# Minibinder variants against the Dorea HPr family phosphocarrier protein

The target was an HPr family phosphocarrier protein from Dorea.

Target sequence: MIKMNVKFETPEQLVEFSRMCQKVEADTLIEDTAHKLIIDGKSVMGMMTVTLNQKMIFVVDVSDAEEVVHTFEKFRTEEAVQKQNLG

Starting binder sequence: NNSNSPNKTIRLGFEVVENEKGEPQVDFYLSPEEGESTEEDLREIFEHHSEAYKTYGLELVDPEITVNAFEVDGIQYSVIRAILKPLEEQQQ

In silico complex, binder last:
């Protein structure tokens, strides 16, 4: 499971993001913590409700984490996902 | 001392169909991550989404809320059904 911080600045980015999610076999979710919603990233109608310029959490449950993170990097906010290793 | 209610997160799915009158109908499929949905929770979600669509020149009208409408794989879903219309200023 991957969670990364994303932010969308334009409606066109929401549509592009949704189309990219549609190419991913796993569920692709956007967590809108401010409104307490989890939105299906594959749904353009759902993504249209996402608040622009607000941090969202993108969630994908895949085994190929590095490919997904790289593909969606353009939407990532400056807050990097910290790797926590409790050894 | 702080009596905040637990955060309740609702998973939202969307589908657009054409109703019997040929109008675009949006079905919102909602499942809470935990607990059960109430009509008040669903109405708040409807209002949020209706307001969000207005920024795109659209609105949701005639909402019909069905709590616990169906179940799939042990997950209970509620439905908000509404008509999607262009946001217009003229009056009839």
């Amino acid at each position: 499971m991957i969670k990364m911080n994303v932010k969308f600045e334009t409606p066109e980015q929401l549509v592009e993001f949704s189309r990219m999610c549609q190419k991913v076999e796993a569920d692709t979710l956007i967590e809108d913590t401010a409104h307490k919603l989890i939105i299906d990233g594959k749904s353009v109608m759902g993504m249209m409700t996402v608040t622009l310029n607000q941090k969202m959490i993108f969630v994908v449950d895949v085994s190929d984490a590095e490919e997904v993170v790289h593909t969606f990097e353009k939407f990532r906010t400056e807050e990097a996902v910290q790797k926590q290793n409790l050894g | 001392n702080n009596s905040n209610s637990p955060n309740k997160t609702i998973r939202l799915g969307f589908e657009v169909v054409e109703n019997e009158k040929g109008e675009p109908q949006v079905d919102f499929y909602l499942s809470p991550e935990e607990g059960e949905s109430t009509e008040e929770d669903l109405r708040e979600i409807f209002e949020h989404h209706s307001e969000a669509y207005k920024t795109y020149g659209l609105e949701l009208v005639d909402p019909e809320i069905t709590v616990n409408a169906f179940e799939v794989d042990g997950i209970q879903y509620s439905v908000i059904r509404a008509i999607l219309k262009p946001l217009e200023e003229q009056q009839q």

All structures were generated by a model, and the effects on binding were predicted from them rather than measured.

## Trial 1: Ile10Leu, His48Tyr and Tyr56Val

Three changes were made to the starting binder, the initial reference. In its first strand, Ile10 formed backbone hydrogen bonds with target Lys36 and Ile38. In its first helix, His48 lay against target His35, while Tyr56 touched target Pro11 and Met48 and hydrogen-bonded to the Met48 backbone.

Predicted affinity decreased, and the reference was kept. The model could not place the variant reliably, and no single change could be blamed.

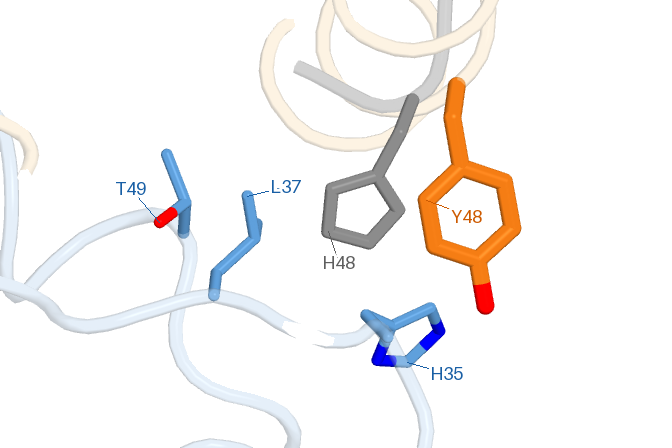
His48Tyr near target His35, Leu37 and Thr49, with the variant laid onto the earlier pose (old side chain gray, new one orange, target residues blue). Here and below, any dashes link polar atoms that lie close in one sampled model; some don't hold up in repeat predictions, and the text doesn't count them.

## Trial 2: Ile10Phe

Binder Ile10, paired through its backbone with target Lys36 and Ile38, became phenylalanine. Predicted binding was improved, and this variant became the reference. Phe10 made the same backbone hydrogen bonds, so the contacts did not explain the gain.

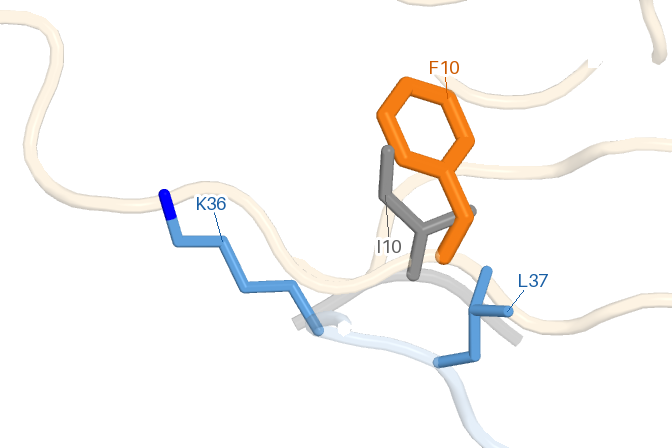
Ile10Phe beside target Lys36 and Leu37.

## Trial 3: Phe14Arg

Further along the binder strand, arginine replaced Phe14, which rested on Met45 and Gly46 in a target helix. The change was predicted to diminish binding sharply and was dropped. No dependable pose emerged. Methionine and glycine offer nothing to balance a charge, so a long, charged side chain was probably costly to bury there.

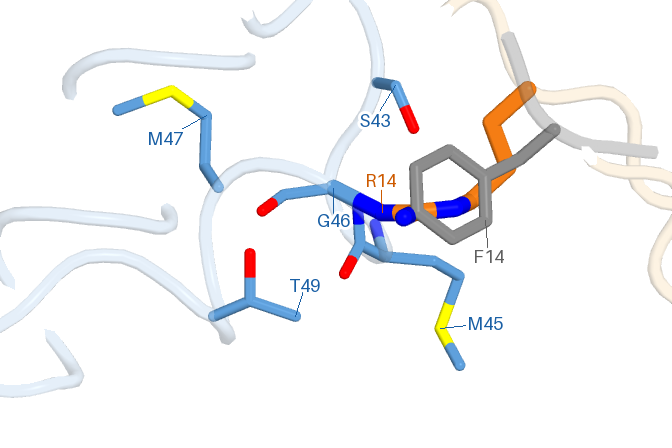
Phe14Arg with target Ser43, Met45, Gly46, Met47 and Thr49.

## Trial 4: Phe14Val

The same Phe14, lying on target Met45 and Gly46, was changed to valine. Predicted affinity increased greatly, and Val14 joined Phe10 in the reference.

Valine still touched both target residues, although binder Ile45 lost its contact with target Leu37. A small, branched, nonpolar side chain suits a strand, and it may have fitted against the target helix more easily than either phenylalanine or arginine.

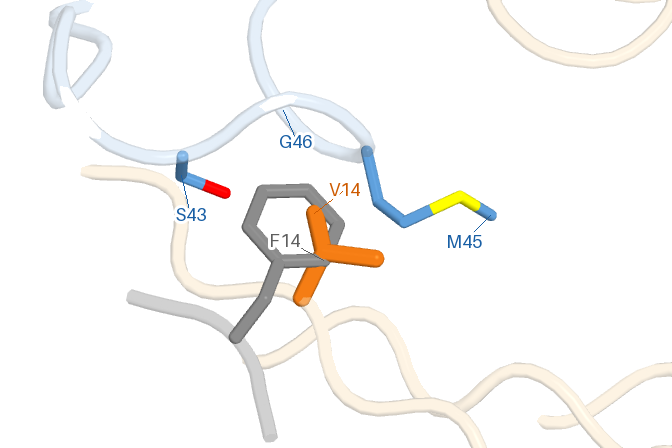
Phe14Val with target Ser43, Met45 and Gly46.

## Trial 5: Tyr56Phe

This change removed the hydroxyl from Tyr56, a binder helix residue in contact with target Pro11 and Met48. By the model, the variant was more likely to bind, and it became the reference. Phe56 kept both contacts and also reached target Leu14. All three partners are nonpolar, so the patch probably favored a ring with no polar group to accommodate.

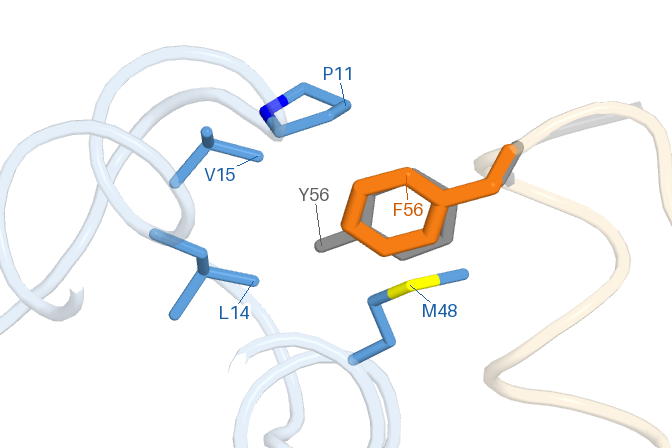
Tyr56Phe among target Pro11, Leu14, Val15 and Met48.

## Trial 6: Leu12Asn

Asparagine replaced Leu12, whose backbone paired the binder strand with target Ile38. Predicted binding was greatly reduced, so leucine stayed.

The binder shifted, and Asn12 hydrogen-bonded to the backbone of target Lys36 instead. Binder Phe10 lost its backbone bond to that lysine, binder Thr9 left target Lys36 and Ile38, and binder Phe28 met target Thr49. The polar amide may have competed for backbone partners and disturbed the strand pairing.

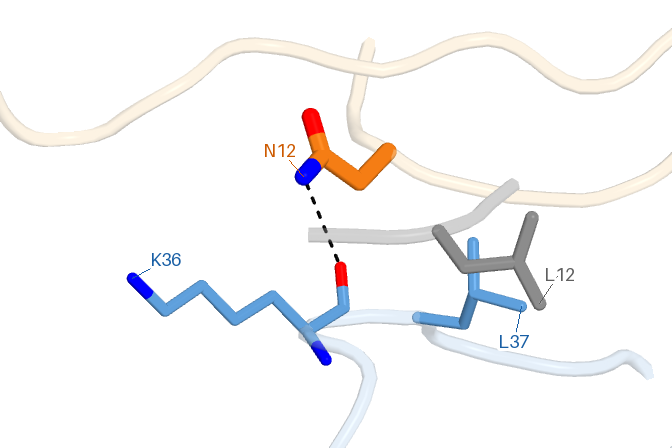
Leu12Asn near target Lys36 and Leu37, with the old binder laid onto the new pose.

## Trial 7: Ser5Glu, Arg11Ala and Tyr53Ile

These changes spanned a loop, the strand and the helix of the binder. Ser5 only grazed target Lys36, and Arg11 leaned on target Ile38. Tyr53 contacted target Met45, Met48 and Thr49 and hydrogen-bonded to the Met45 backbone. Predicted affinity decreased steeply, and none of the changes was kept.

Glu5 remained marginal, Ala11 scarcely reached Ile38, and Ile53 retained only Met48, while binder Leu84 picked up target Met45. Losing the tyrosine's ring and hydrogen bond was a plausible cause, but the trial did not isolate it.

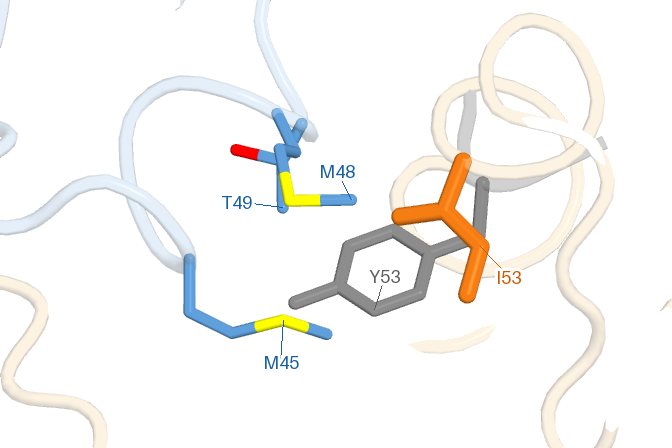
Tyr53Ile with target Met45, Met48 and Thr49.

## Trial 8: Arg11Leu

Binder Arg11, which lay against target Ile38, was changed to leucine. The model rated this variant less likely to bind, and arginine was retained.

Leu11 formed a backbone hydrogen bond with Ile38 and touched target Ile39 and Gly46. Binder Lys8 gained a salt bridge to target Glu31 and took over binder Thr9's contacts with target Lys36 and Ile38, while binder Phe10 lost its backbone bond to Lys36. This suggested that the strand had slipped into a less favorable register.

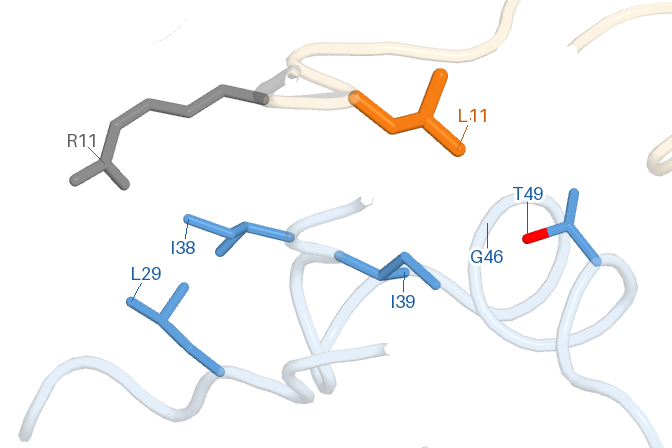
Arg11Leu with target Leu29, Ile38, Ile39, Gly46 and Thr49.

## Trial 9: Asn4Val

Valine replaced Asn4, a residue in the binder's N-terminal loop with no lasting target contact. Predicted binding was essentially unchanged, and the reference stood. Val4 found no stable partner either, consistent with a position outside the interface.

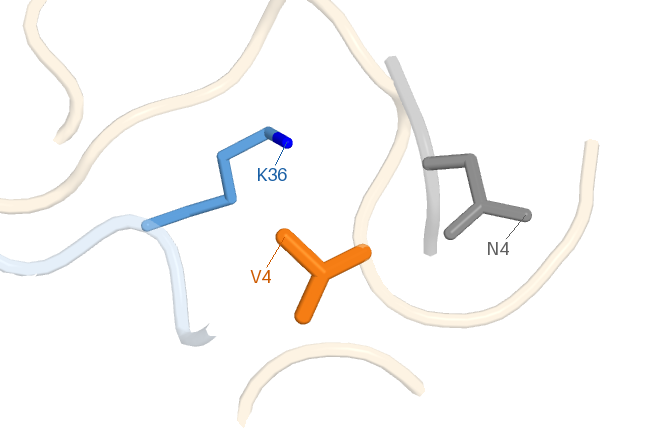
Asn4Val and target Lys36, with the old binder laid onto the new pose.

## Trial 10: Phe10Trp

Binder Phe10, backbone-bonded to target Lys36 and Ile38, was enlarged to tryptophan. This was predicted to diminish binding, so phenylalanine remained. The backbone bonds persisted, and binder Leu12 gained a contact with target Thr49. The larger ring may have been harder to accommodate, though the contacts showed no clear cause.

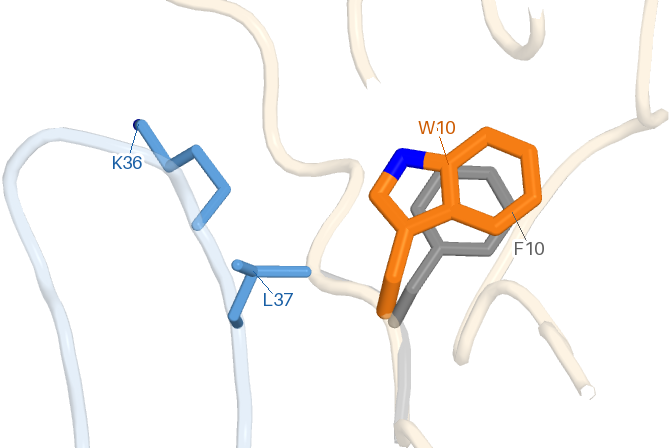
Phe10Trp beside target Lys36 and Leu37.

## Trial 11: Thr9Arg, His49Ile and Thr55Lys

Three binder residues were changed together. Thr9, just before the strand, touched target Lys36, Leu37 and Ile38. In the helix, His49 sat against target Thr49, and Thr55 only brushed target Pro11. The set was predicted to boost binding, and all three entered the reference.

Arg9 formed a salt bridge with target Glu31 and still touched Lys36 and Ile38. Ile49 stayed on Thr49. Lys55 lay against target Pro11 and Leu52 and hydrogen-bonded to the backbones of target Met48 and Val50. Elsewhere, binder Leu12 gained target Thr49, and binder Val14 lost target Gly46. The long, basic side chains may have helped by reaching polar partners beyond threonine's range, but their separate contributions were unresolved.

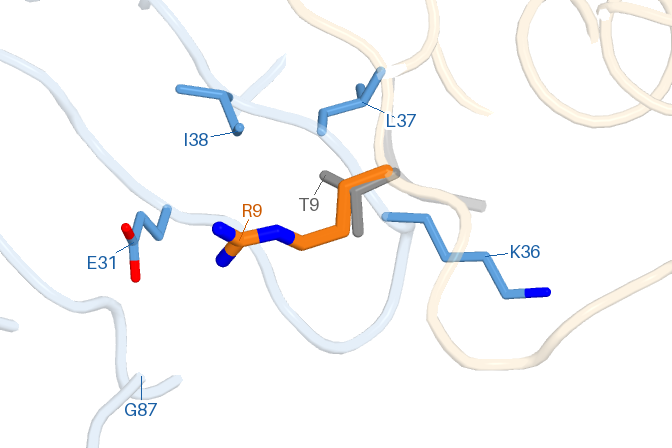
Thr9Arg with target Glu31, Lys36, Leu37 and Ile38.

## Trial 12: Arg11Ile

Isoleucine replaced binder Arg11, still in contact with target Ile38. Predicted affinity held about level, and the change was not adopted. Ile11 kept that contact, suggesting that the charge was dispensable. The rearrangement seen with leucine did not recur, although the reference had also changed since that trial.

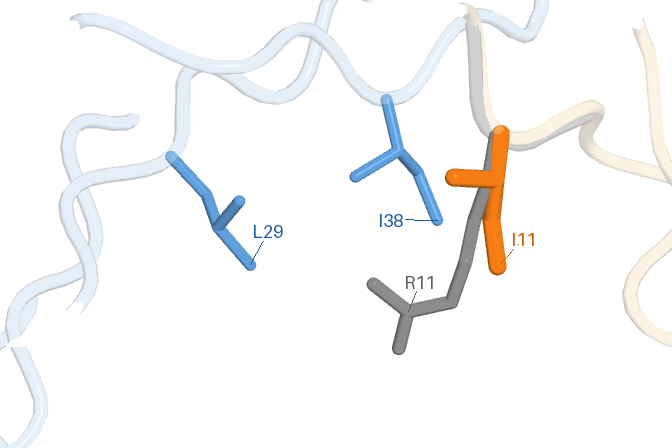
Arg11Ile beside target Leu29 and Ile38.

## Trial 13: Arg11Lys

Binder Arg11 was next changed to lysine, preserving the positive charge against target Ile38. By the model, binding was about as likely as before, so arginine stayed. Lys11 also rested on Ile38, a contact that several side chains could apparently supply through their hydrocarbon portions.

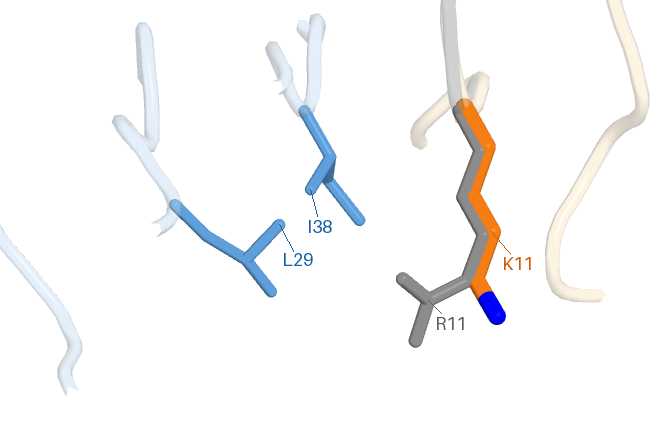
Arg11Lys beside target Leu29 and Ile38.

## Trial 14: Ile45Lys

In the binder helix, lysine replaced Ile45, which touched target Leu37. Predicted binding was effectively unchanged, and the reference was kept. Lys45 maintained the contact and added a hydrogen bond to the backbone of target His35. That bond may have only offset the cost of taking the charged group partly out of water.

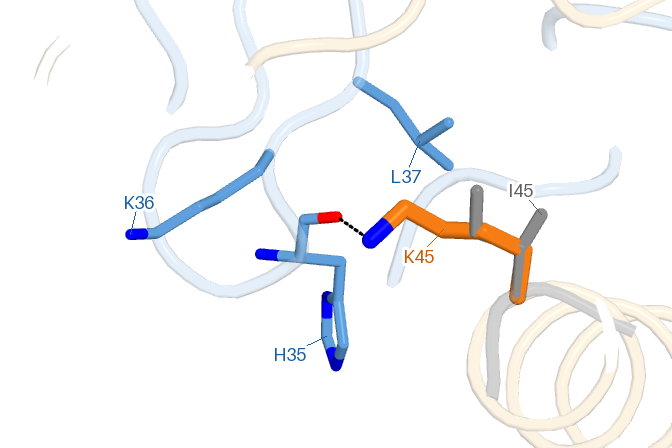
Ile45Lys with target His35, Lys36 and Leu37.

## Trial 15: Tyr53Arg

Arginine replaced binder Tyr53, which covered target Met45, Met48 and Thr49 and hydrogen-bonded to the Met45 backbone. A large decrease in predicted affinity followed, and tyrosine was retained. The model settled on no reliable pose. This largely nonpolar patch probably suited an aromatic ring with a single hydroxyl much better than a flexible, charged side chain.

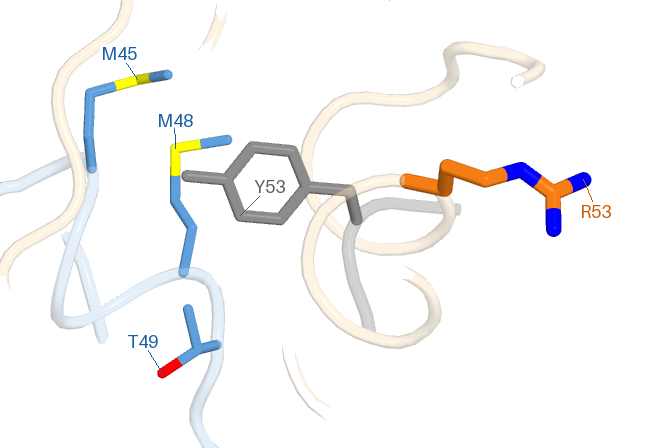
Tyr53Arg near target Met45, Met48 and Thr49, with the variant laid onto the earlier pose.

## Trial 16: Phe10Glu

Binder Phe10, paired with the backbones of target Lys36 and Ile38, became glutamate. Predicted affinity stayed about the same, and Phe10 remained in the reference. Glu10 preserved the pairing, which uses no side-chain atoms. Despite phenylalanine's earlier advantage over isoleucine, an aromatic ring appeared unnecessary in this background.

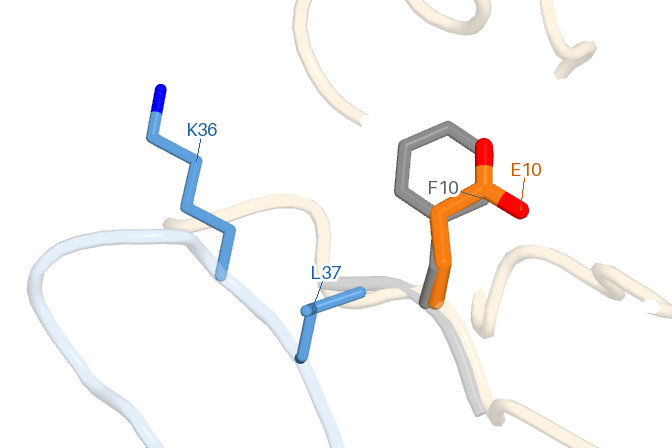
Phe10Glu beside target Lys36 and Leu37.

## Trial 17: Ile45Val

Binder Ile45, resting on target Leu37, was shortened to valine. The change left predicted binding much as it was and was not carried forward. Val45 still reached Leu37. Together with the lysine variant, this pointed to a tolerant position.

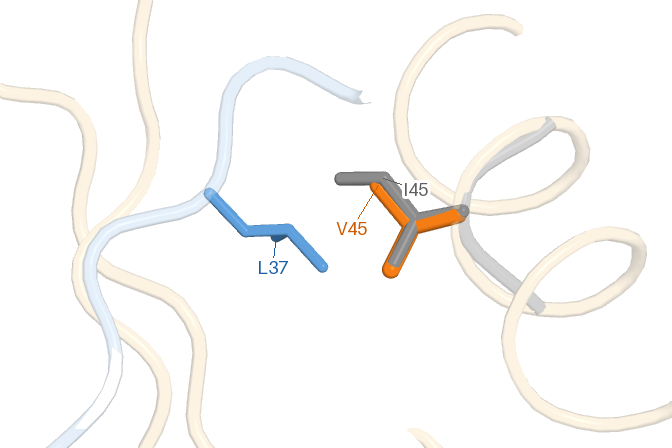
Ile45Val beside target Leu37.

## Trial 18: Ala52Leu

Leucine replaced Ala52, a binder helix residue set against target Thr49. The variant was far less likely to bind, by the model, and alanine stayed.

Leu52 touched target Thr49, Val50 and Thr51, but binder Lys55 lost its contact with target Pro11 and its hydrogen bonds to the target backbone at Met48 and Val50. The added bulk probably held this part of the helix away from the target, costing more than the new contacts returned.

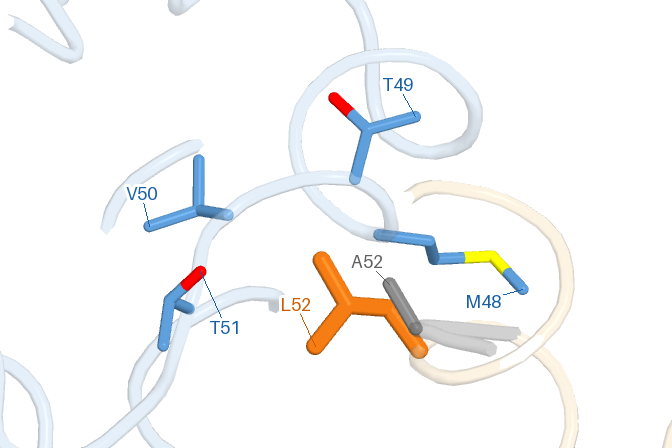
Ala52Leu with target Met48, Thr49, Val50 and Thr51.

## Trial 19: Phe10Ala, His48Lys and Lys55Thr

Before these changes, binder Phe10 paired with target Lys36 and Ile38. Binder His48 lay against target His35 and hydrogen-bonded to it and to the backbone of target Thr49. Binder Lys55 touched target Pro11 and Leu52 and bonded to the backbones of target Met48 and Val50. Predicted binding was reduced, and the reference stood.

Ala10 kept the strand pairing, Lys48 touched His35 without either hydrogen bond, and Thr55 hardly reached Pro11. Binder Val14 regained target Gly46. The lost hydrogen bonds were a likely cause, though no change was tested alone.

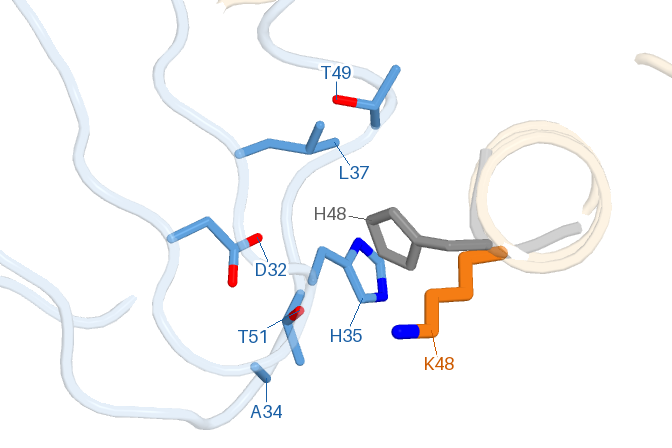
His48Lys with target Asp32, His35, Leu37, Thr49 and Thr51.

## The resulting design and the target's preferences

The best design was the reference from trial 11, carrying Thr9Arg, Ile10Phe, Phe14Val, His49Ile, Thr55Lys and Tyr56Phe. Its predicted binding was greatly improved over the start, and its interface was modelled with confidence.

Final binder sequence: NNSNSPNKRFRLGVEVVENEKGEPQVDFYLSPEEGESTEEDLREIFEHISEAYKKFGLELVDPEITVNAFEVDGIQYSVIRAILKPLEEQQQ

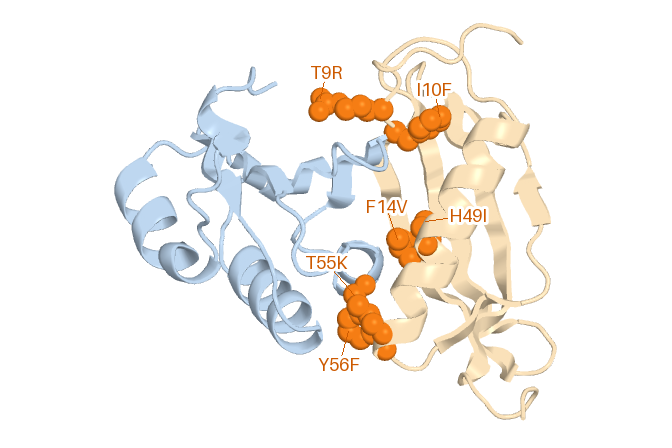
The whole final complex, with the target pale blue, the binder pale orange and side chains that differ from the start as orange spheres.

The predictions favored a binder strand paired with target Lys36 and Ile38 through the backbones of positions 10 and 12. Leucine suited position 12, while position 10 accepted phenylalanine or glutamate. Against target Met45, position 14 did best with a small, nonpolar valine, alongside binder Val16.

On the binder helix, they favored a small residue at 52, tyrosine at 53 against target Met45, Met48 and Thr49, and phenylalanine at 56 against target Pro11, Leu14 and Met48. Binder Arg9, His48 and Lys55 supplied a salt bridge and hydrogen bonds, although support for them, as for Ile49, came only from combined changes. Binder position 11 tolerated isoleucine or lysine, and 45 tolerated lysine or valine.

The predictions disfavored arginine at binder positions 14 and 53, asparagine at 12, tryptophan at 10, and leucine at 11 or 52. New contacts did not improve predicted binding when they came at the expense of the existing strand pairing or the helix's hydrogen bonds to the target backbone.